# Designing a minibinder for a nicotinamide-nucleotide adenylyltransferase

The target is nicotinamide-nucleotide adenylyltransferase from Halobacterium salinarum.

Target sequence: MTRGFYIGRFQPFHTGHRRVIEQIATEVDELVVGIGSAGDSHSARNPFTAGERIMMITKALVEFNLVTYAVPIEDLERNAVWVSHVRSMCPKFEVAYSNNPLVIRLFNEAAVEVRQPPMYDRDVLEGAEIRRRMADGDDWESLVPDAVADVVAEIDGVERIQHVADTDANGHDSGLR

Starting binder sequence: SESYSFESEKEEELEGMKEFYELDAKLDELVKRKEENGGKFTPEDLEEYARVMREMIKIFNSGGYLDQ

Predicted starting complex, target first:
């Protein structure tokens, strides 16, 4: 039995992430999905809470033949202990999946095997573009799994993004006041 | 404050990624020098390694999880 680890911000979880996880699922029996910057929410760059991102991921992966554990990982001021922190929060895993050179170096220094999964459609499948489309009323739903679109609708996520991005006459910051 | 610009976020992410990979290439060079030096950094190279790592960590924390 092999368990992997894969980390992202997932703001929001999108079809590129899903395709990466589909590829990972051919190599492992279980996957820890680390949700980075877990303490960040209700901003234009990070609109969704860790719990909302967990809900998106959980529902989007329900049909996969893969046992998954969504685990929030907070940013640390001292990243020298980052791998130890991840390990303290997660079930044991044997292999990490990342294309981020720092993540690769940190895990390699800790003697954890790292694999680099393929990347998919990077010019449109990126958090900022998807969030821009939500804010502007452009087609964003085609870039995320149906389950993610349903969660965004349930939490009024498009309205939230429009409010936090908006600095019109009603205020300088559209966050909750 | 002004309206949030998603185009500026994309531009910052692209520039951050470029800088991130440039810093990574510097780490590769320092590791190669370490290997050529019997597996040990000189004090100067160790200090540079630490400086580069701190810069990469800043980019990582500002959104460098490579969203995909």
């Amino acid at each position: 039995m092999t368990r992997g680890f894969y980390i992202g911000r997932f703001q929001p979880f999108h079809t590129g992430h899903r395709r990466v996880i589909e590829q990972i699922a051919t190599e492992v029996d279980e996957l820890v999905v680390g949700i980075g910057s877990a303490g960040d929410s209700h901003s234009a760059r990070n609109p969704f809470t860790a719990g909302e991102r967990i809900m998106m991921i959980t529902k989007a992966l329900v049909e996969f033949n893969l046992v998954t554990y969504a685990v929030p990982i907070e940013d640390l001021e001292r990243n020298a202990v980052w791998v130890s922190h991840v390990r303290s929060m997660c079930p044991k895993f044997e292999v990490a999946y990342s294309n981020n050179p720092l993540v690769i170096r940190l895990f390699n220094e800790a003697a954890v095997e790292v694999r680099q999964p393929p990347m998919y459609d990077r010019d449109v499948l990126e958090g900022a573009e998807i969030r821009r489309r939500m804010a502007d009323g452009d087609d964003w739903e085609s870039l995320v799994p149906d389950a993610v679109a349903d969660v965004v609708a349930e939490i009024d996520g498009v309205e939230r993004i429009q409010h936090v991005a908006d600095t019109d006459a009603n205020g300088h910051d559209s966050g909750l006041r | 404050s002004e309206s949030y610009s998603f185009e500026s976020e994309k531009e910052e992410e692209l520039e951050g990624m470029k800088e991130f990979y440039e810093l990574d290439a510097k780490l590769d060079e320092l590791v190669k020098r370490k290997e050529e030096n019997g597996g040990k950094f000189t004090p100067e190279d160790l200090e540079e390694y630490a400086r580069v790592m701190r810069e990469m960590i800043k980019i990582f924390n500002s959104g460098g999880y490579l969203d995909q």

Every structure and binding outcome described here comes from computational prediction rather than measurement.

## The first helix and the tail

Do F6→P and E9→K make the binder stickier? No, it is predicted to be far less sticky. In the starting design, F6 nestles among the target's A44, R131, R132, A135 and A165, while E9 forms salt bridges with target R45 and R131. The mutant cannot be placed reliably on the target. Proline removes the ring and may distort the helix, and lysine brings positive charge to the arginines, so either could be responsible.

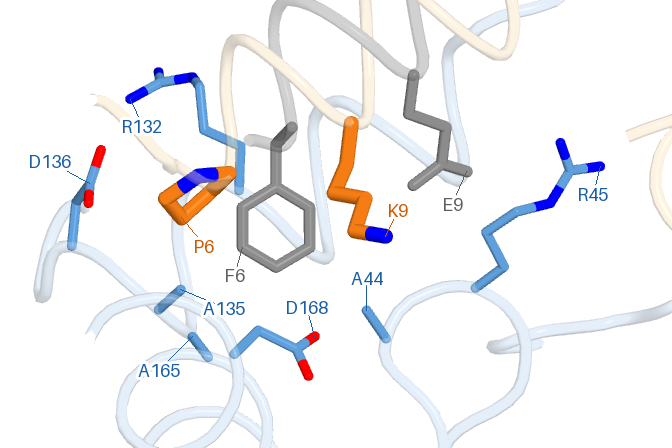
F6→P and E9→K near target A44, R45, R132 and A135, with old side chains gray, new ones orange and target residues blue. These views use one predicted model apiece and draw its polar contacts as dashes; the text goes by what most predictions agree on, which may be fewer bonds.

What do L27→Q and Q68→N do to complex formation? They are predicted to disfavour it. Q27 stays against target R105 and adds a hydrogen bond, but the shorter N68, at the tip of the tail, loses target M119. The binder's Y49 also gives up its hydrogen bond to target E109. Both mutations are dropped.

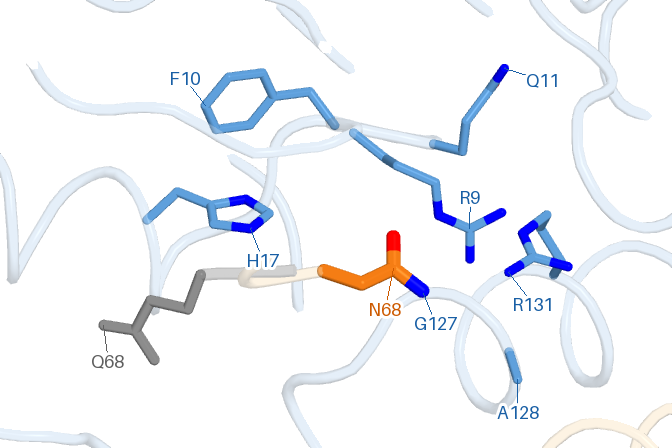
Q68→N near target R9, F10, Q11 and H17, with the old binder laid onto the new pose.

True or false: would a mutant with K10→M and Q68→W outperform the starting design? True, it is predicted to bind better, and it becomes the working design. K10 paired with target E129 but sat near the like charge of R132. Methionine sheds both interactions and adds contact with target L125. W68 lies against target N99, N100 and P101, with a backbone hydrogen bond to N99. The binder shifts, bringing its E13 and L14 onto L125 too. Added nonpolar contact plausibly helps, though the credit cannot be divided.

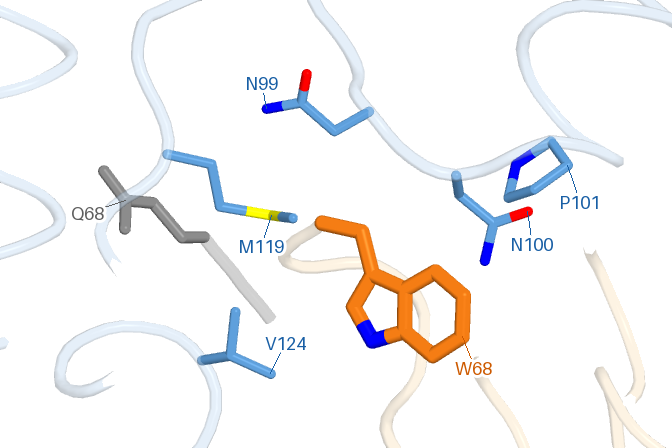
Q68→W beside target N99, N100, P101 and M119, with the old binder laid onto the new pose.

## The end loops and their neighbours

Is the binder stickier with Y4→E and Y65→S? No, the prediction is less sticky. Y4, in the opening loop, rests against target A44, R45, A165, D168 and N170 and makes a backbone hydrogen bond to A165. Glutamate holds none of this, perhaps because it lacks the ring and is repelled by D168. S65 keeps the backbone hydrogen bond to target N100 and adds another, making position 4 the likelier source of the loss.

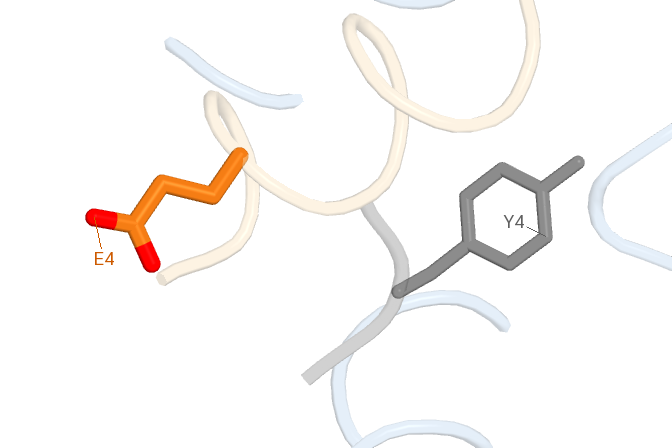
Y4→E, with the old binder laid onto the new pose and no target residue near enough to draw.

How should E7→Q and M10→F affect complex formation? The model disfavours it. E7 only brushes target R132, and Q7 has no lasting contact. M10 reaches target L125, A128 and E129, whereas phenylalanine retains only L125. A flexible chain may fit this spot on the first helix better than a rigid ring, so M10 stays, as does E7.

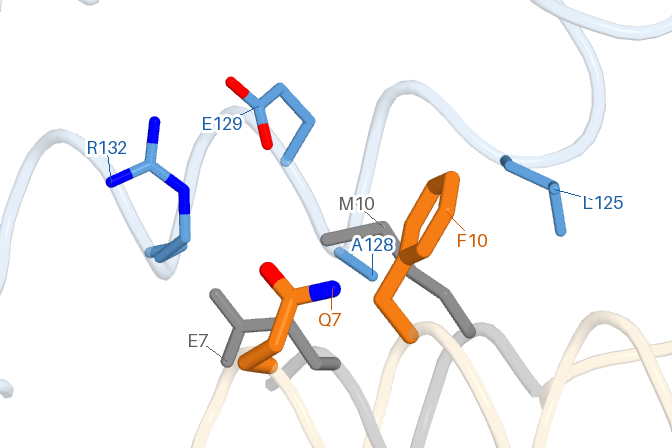
M10→F and E7→Q beside target L125, A128, E129 and R132.

Is it true that E9→W with D24→L would beat the working design? No, it is predicted to fall far short. W9 touches target A44 and R45 but forfeits the glutamate's salt bridges, here to R9 and R131. L24 keeps target P101 but loses its salt bridge and hydrogen bond with R105. The pose shifts, and binder Y4 leaves target A165. Hydrophobic groups appear to be poor substitutes for at least one of these acids.

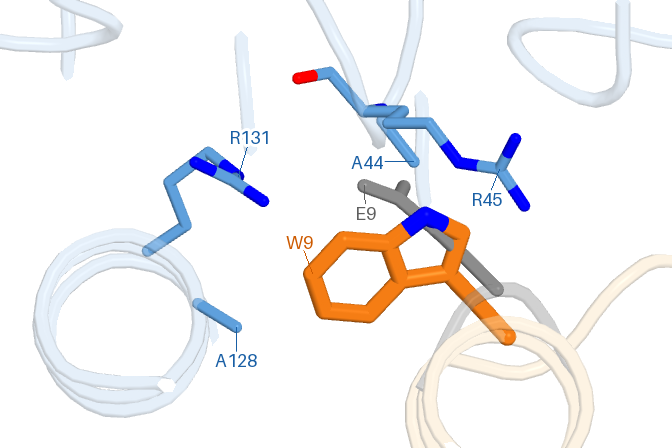
E9→W among target A44, R45, A128 and R131, with the old binder laid onto the new pose.

Do S5→N and D67→W add stickiness? No, predicted binding is about the same, and neither is kept. N5 loses serine's backbone hydrogen bond to target N170. D67 hydrogen-bonds to target H17 and the backbone of R9, while tryptophan settles against V124 instead. The new contact may offset the losses, or these loop bonds may be worth little.

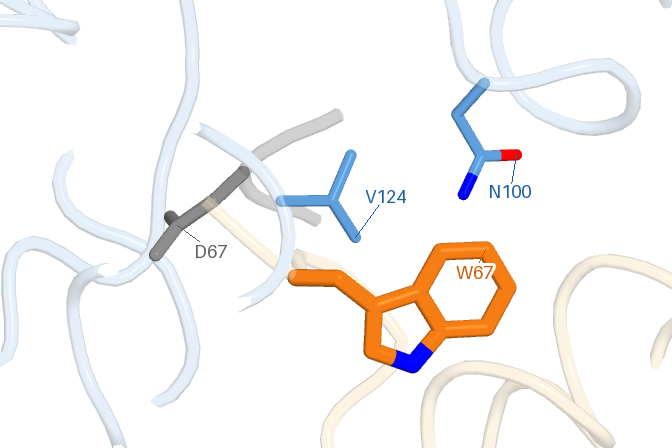
D67→W near target N100 and V124, with the old binder laid onto the new pose.

What would you predict for complex formation with L14→V and L66→W? It is computed to be essentially unaffected. Valine preserves leucine's contact with target L125. In the tail, W66 keeps target I7, G8, R9 and G36, reaches W82 and hydrogen-bonds to S37. The contacts do not explain why this brings no gain, and both leucines stay.

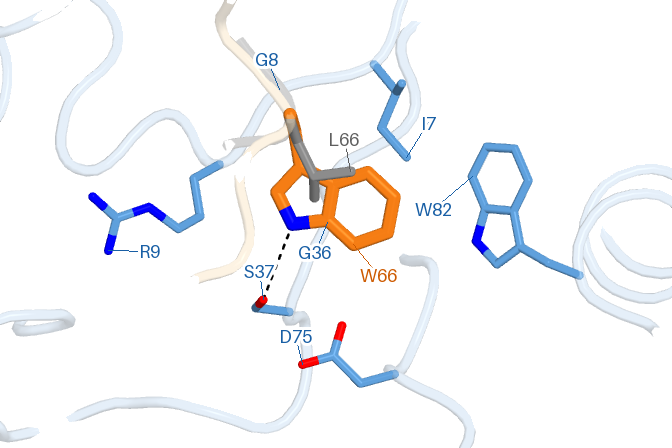
L66→W among target I7, G8, R9, G36, S37 and W82.

## The second helix and the surrounding contacts

True or false: would E15→Q with I57→R outdo the working design? True, binding is predicted to improve, and both are carried forward. Position 15 stays clear of the target either way. On the second helix, I57 touches only target N79, while the longer arginine hydrogen-bonds to N79 and also reaches E77 and W82. Its positive tip suits acidic and aromatic neighbours, so R57 probably drives the gain, although it is not tested alone.

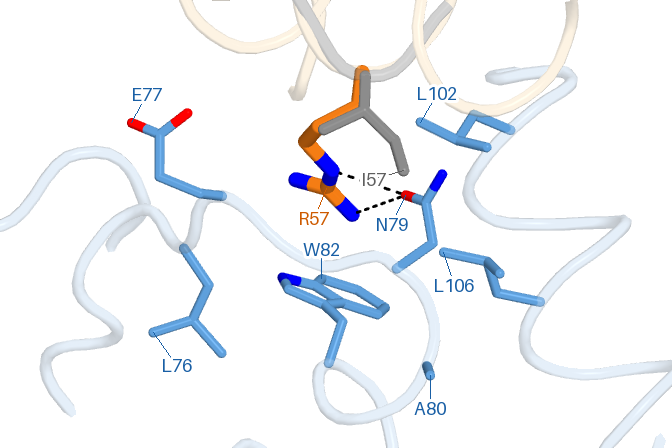
I57→R beside target E77, N79, W82 and L102.

Will L14→Y, V31→I and D67→E make a stickier binder? No, a less sticky one is expected. Y14 loses target L125, which both leucine and valine touch, and I31 loses a marginal contact with R105. E67 gains a salt bridge to target R9 but surrenders the hydrogen bonds to H17 and the R9 backbone. Since D67→W also gave those up without a net cost, position 14 is a reasonable suspect.

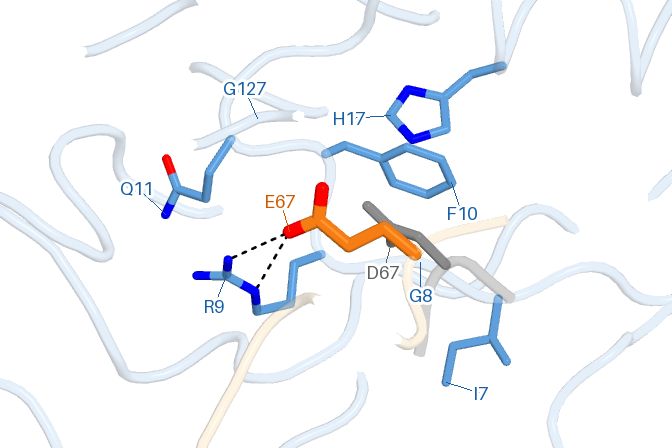
D67→E near target G8, R9, F10 and H17.

How does complex formation respond to F6→W and F60→S? Little change is predicted, and neither is adopted. W6 occupies much the same site as phenylalanine, trading target A165 for I161. S60 gives up the ring's contacts with target L102 and V103 and hydrogen-bonds to N100, while binder R57 moves against L102. Either the ring at 60 is dispensable or these changes compensate for it.

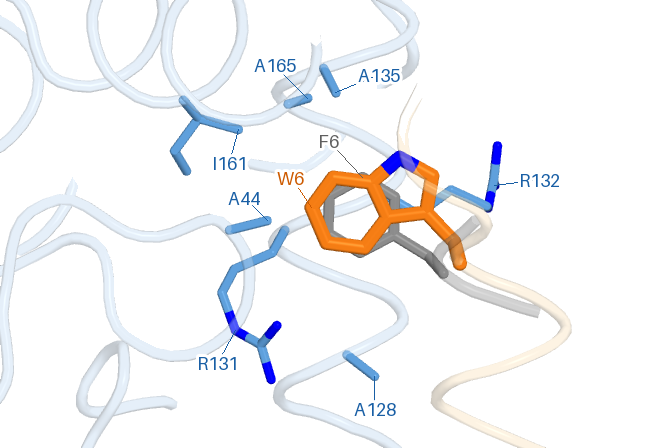
F6→W among target A44, R131, R132, A135 and I161.

Is it true that E2→P and W68→Q would improve on the working design? No, the two are predicted to tie, so E2 and W68 remain. Position 2 only grazes the target in either form. Q68 leaves the target patch around N99, P101 and M119 for R9. That tryptophan can go so cheaply suggests K10→M mattered more in their joint gain, though the surrounding sequence now differs.

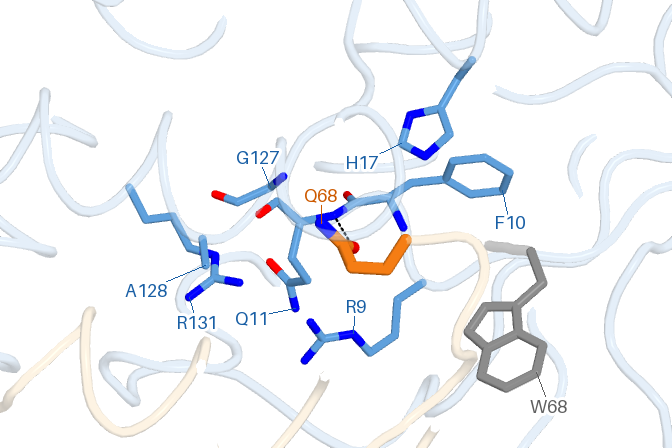
W68→Q near target R9, F10, Q11 and H17, with the old binder laid onto the new pose.

Does stickiness rise with E13→H, M53→F and F60→D? No, it is predicted to drop sharply. H13 loses the salt bridges to target R9 and R45, and binder E12 also lets go of R45. F53 exchanges target N79 and L102 for L106, and binder R57 loses E77 and W82. D60 hardly reaches the target. Serine was tolerated there, but a charge beside nonpolar L102 may be costlier. With both helices disturbed, no single cause stands out.

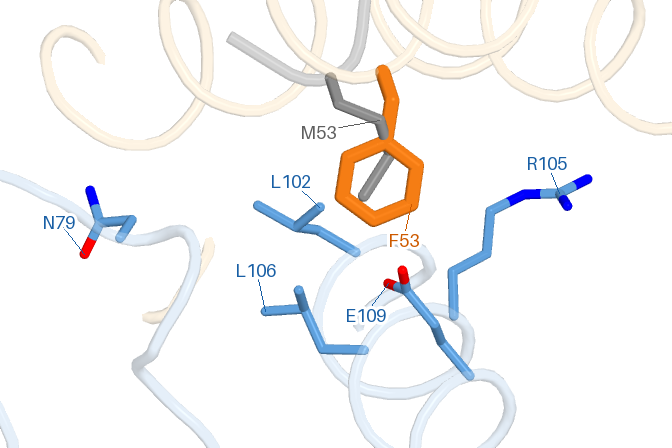
M53→F among target N79, L102, R105 and L106.

## Along the first helix and back to the tail

What is the forecast for complex formation with E9→K and D24→E? It is predicted to be strongly disfavoured. E9 pairs with target R45 and R131, and D24 with R105, but the mutant yields no trustworthy bound arrangement. D24→E preserves its charge, and E9→K appears in both mutants that lose their placement. Repulsion between lysine and the target's arginines is the simplest inference.

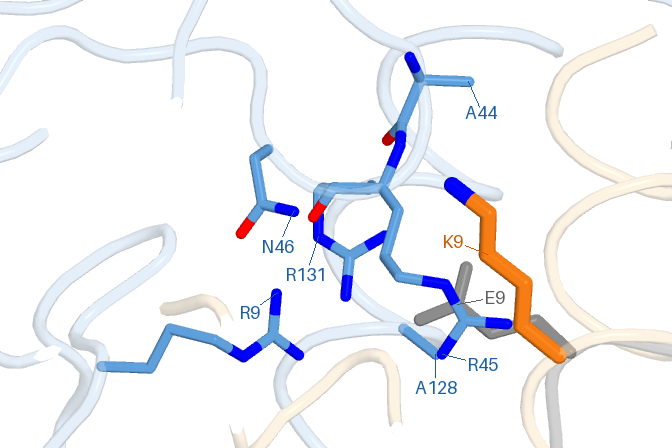
E9→K near target R9, R45 and R131, with the mutant laid onto the earlier design's pose.

True or false: would M17→R, F20→M and L27→A together surpass the working design? True, the model favours this mutant, and it becomes the working design. R17 still touches target V124, M20 keeps P101 and L102 while releasing N100, and A27 remains against R105. Binder R57 gains target L102. Smaller residues at 20 and 27 might let the helices settle better, but the contacts offer no clear explanation.

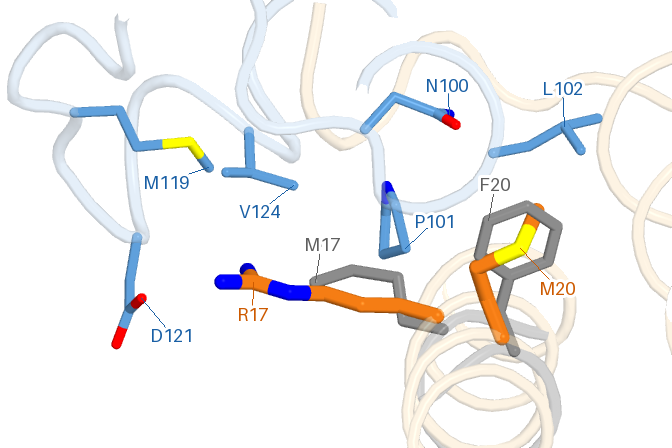
F20→M and M17→R near target N100, P101, L102, D121 and V124.

Are E13→I and F60→V a stickier combination? No, they are predicted to be about equally sticky, and are set aside. I13 swaps salt bridges with target R9 and R45 for nonpolar contact with V124 and L125. V60 retains only target L102, while binder M53 gains L102 and L106. Neither the acid at 13 nor the ring at 60 seems essential when other contacts can stand in.

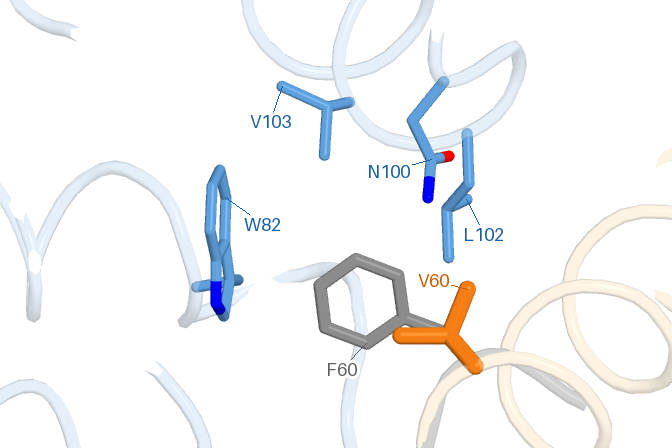
F60→V near target W82, N100, L102 and V103.

Where do D28→S and L66→N leave complex formation? About where it was, by prediction, and neither is kept. S28 replaces the salt bridge to target R105 with a hydrogen bond, which may suffice while binder D24 remains. L66 by now only skims target V124, so little is lost when asparagine makes no lasting contact.

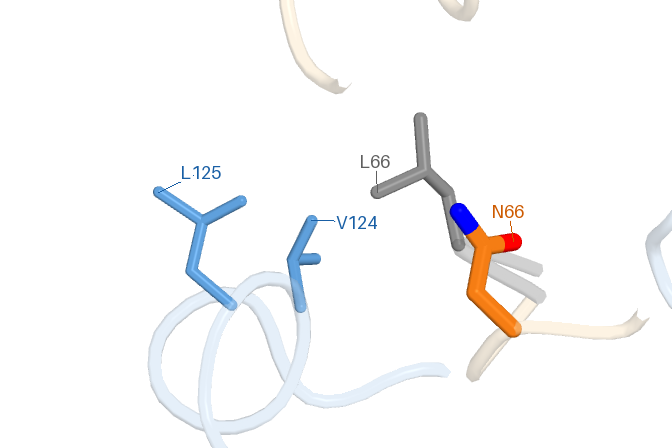
L66→N near target V124 and L125.

## What the target wants

The best design carries K10→M, E15→Q, M17→R, F20→M, L27→A, I57→R and Q68→W. It is predicted to bind far better than the starting design, with a confidently modelled interface.

Final binder sequence: SESYSFESEMEEELQGRKEMYELDAKADELVKRKEENGGKFTPEDLEEYARVMREMRKIFNSGGYLDW

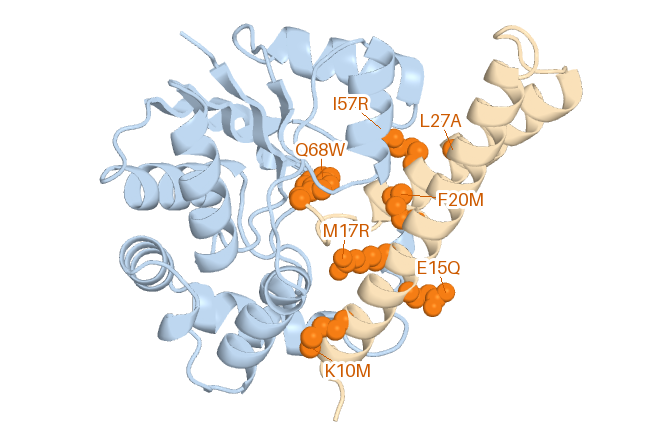
The final complex, with the target pale blue, the binder pale orange and side chains that differ from the start as orange spheres.

The predictions favour aromatic residues at binder positions 4 and 6, against the target surface around A44 and A165. They favour acids facing the target's arginines, above all E9 beside R45 and R131, supported by E12 and E13 at R45 and D24 at R105. Between these, methionine at 10 and an aliphatic residue at 14 suit target A128 and L125, while M20 and M56 cover P101 and L102. On the second helix, arginine at 57 suits target E77, N79 and W82.

Positions 13, 28 and 60 accept some uncharged replacements, and extra contacts in the tail bring no dependable predicted gain. Since mutations come in groups, each preference is an inference. The predictions argue most strongly against lysine at 9. They also counsel against proline at 6, acids at 4 or 60, aromatic rings at 10 or 14, and replacing the acids at 9 and 24 with hydrophobic side chains.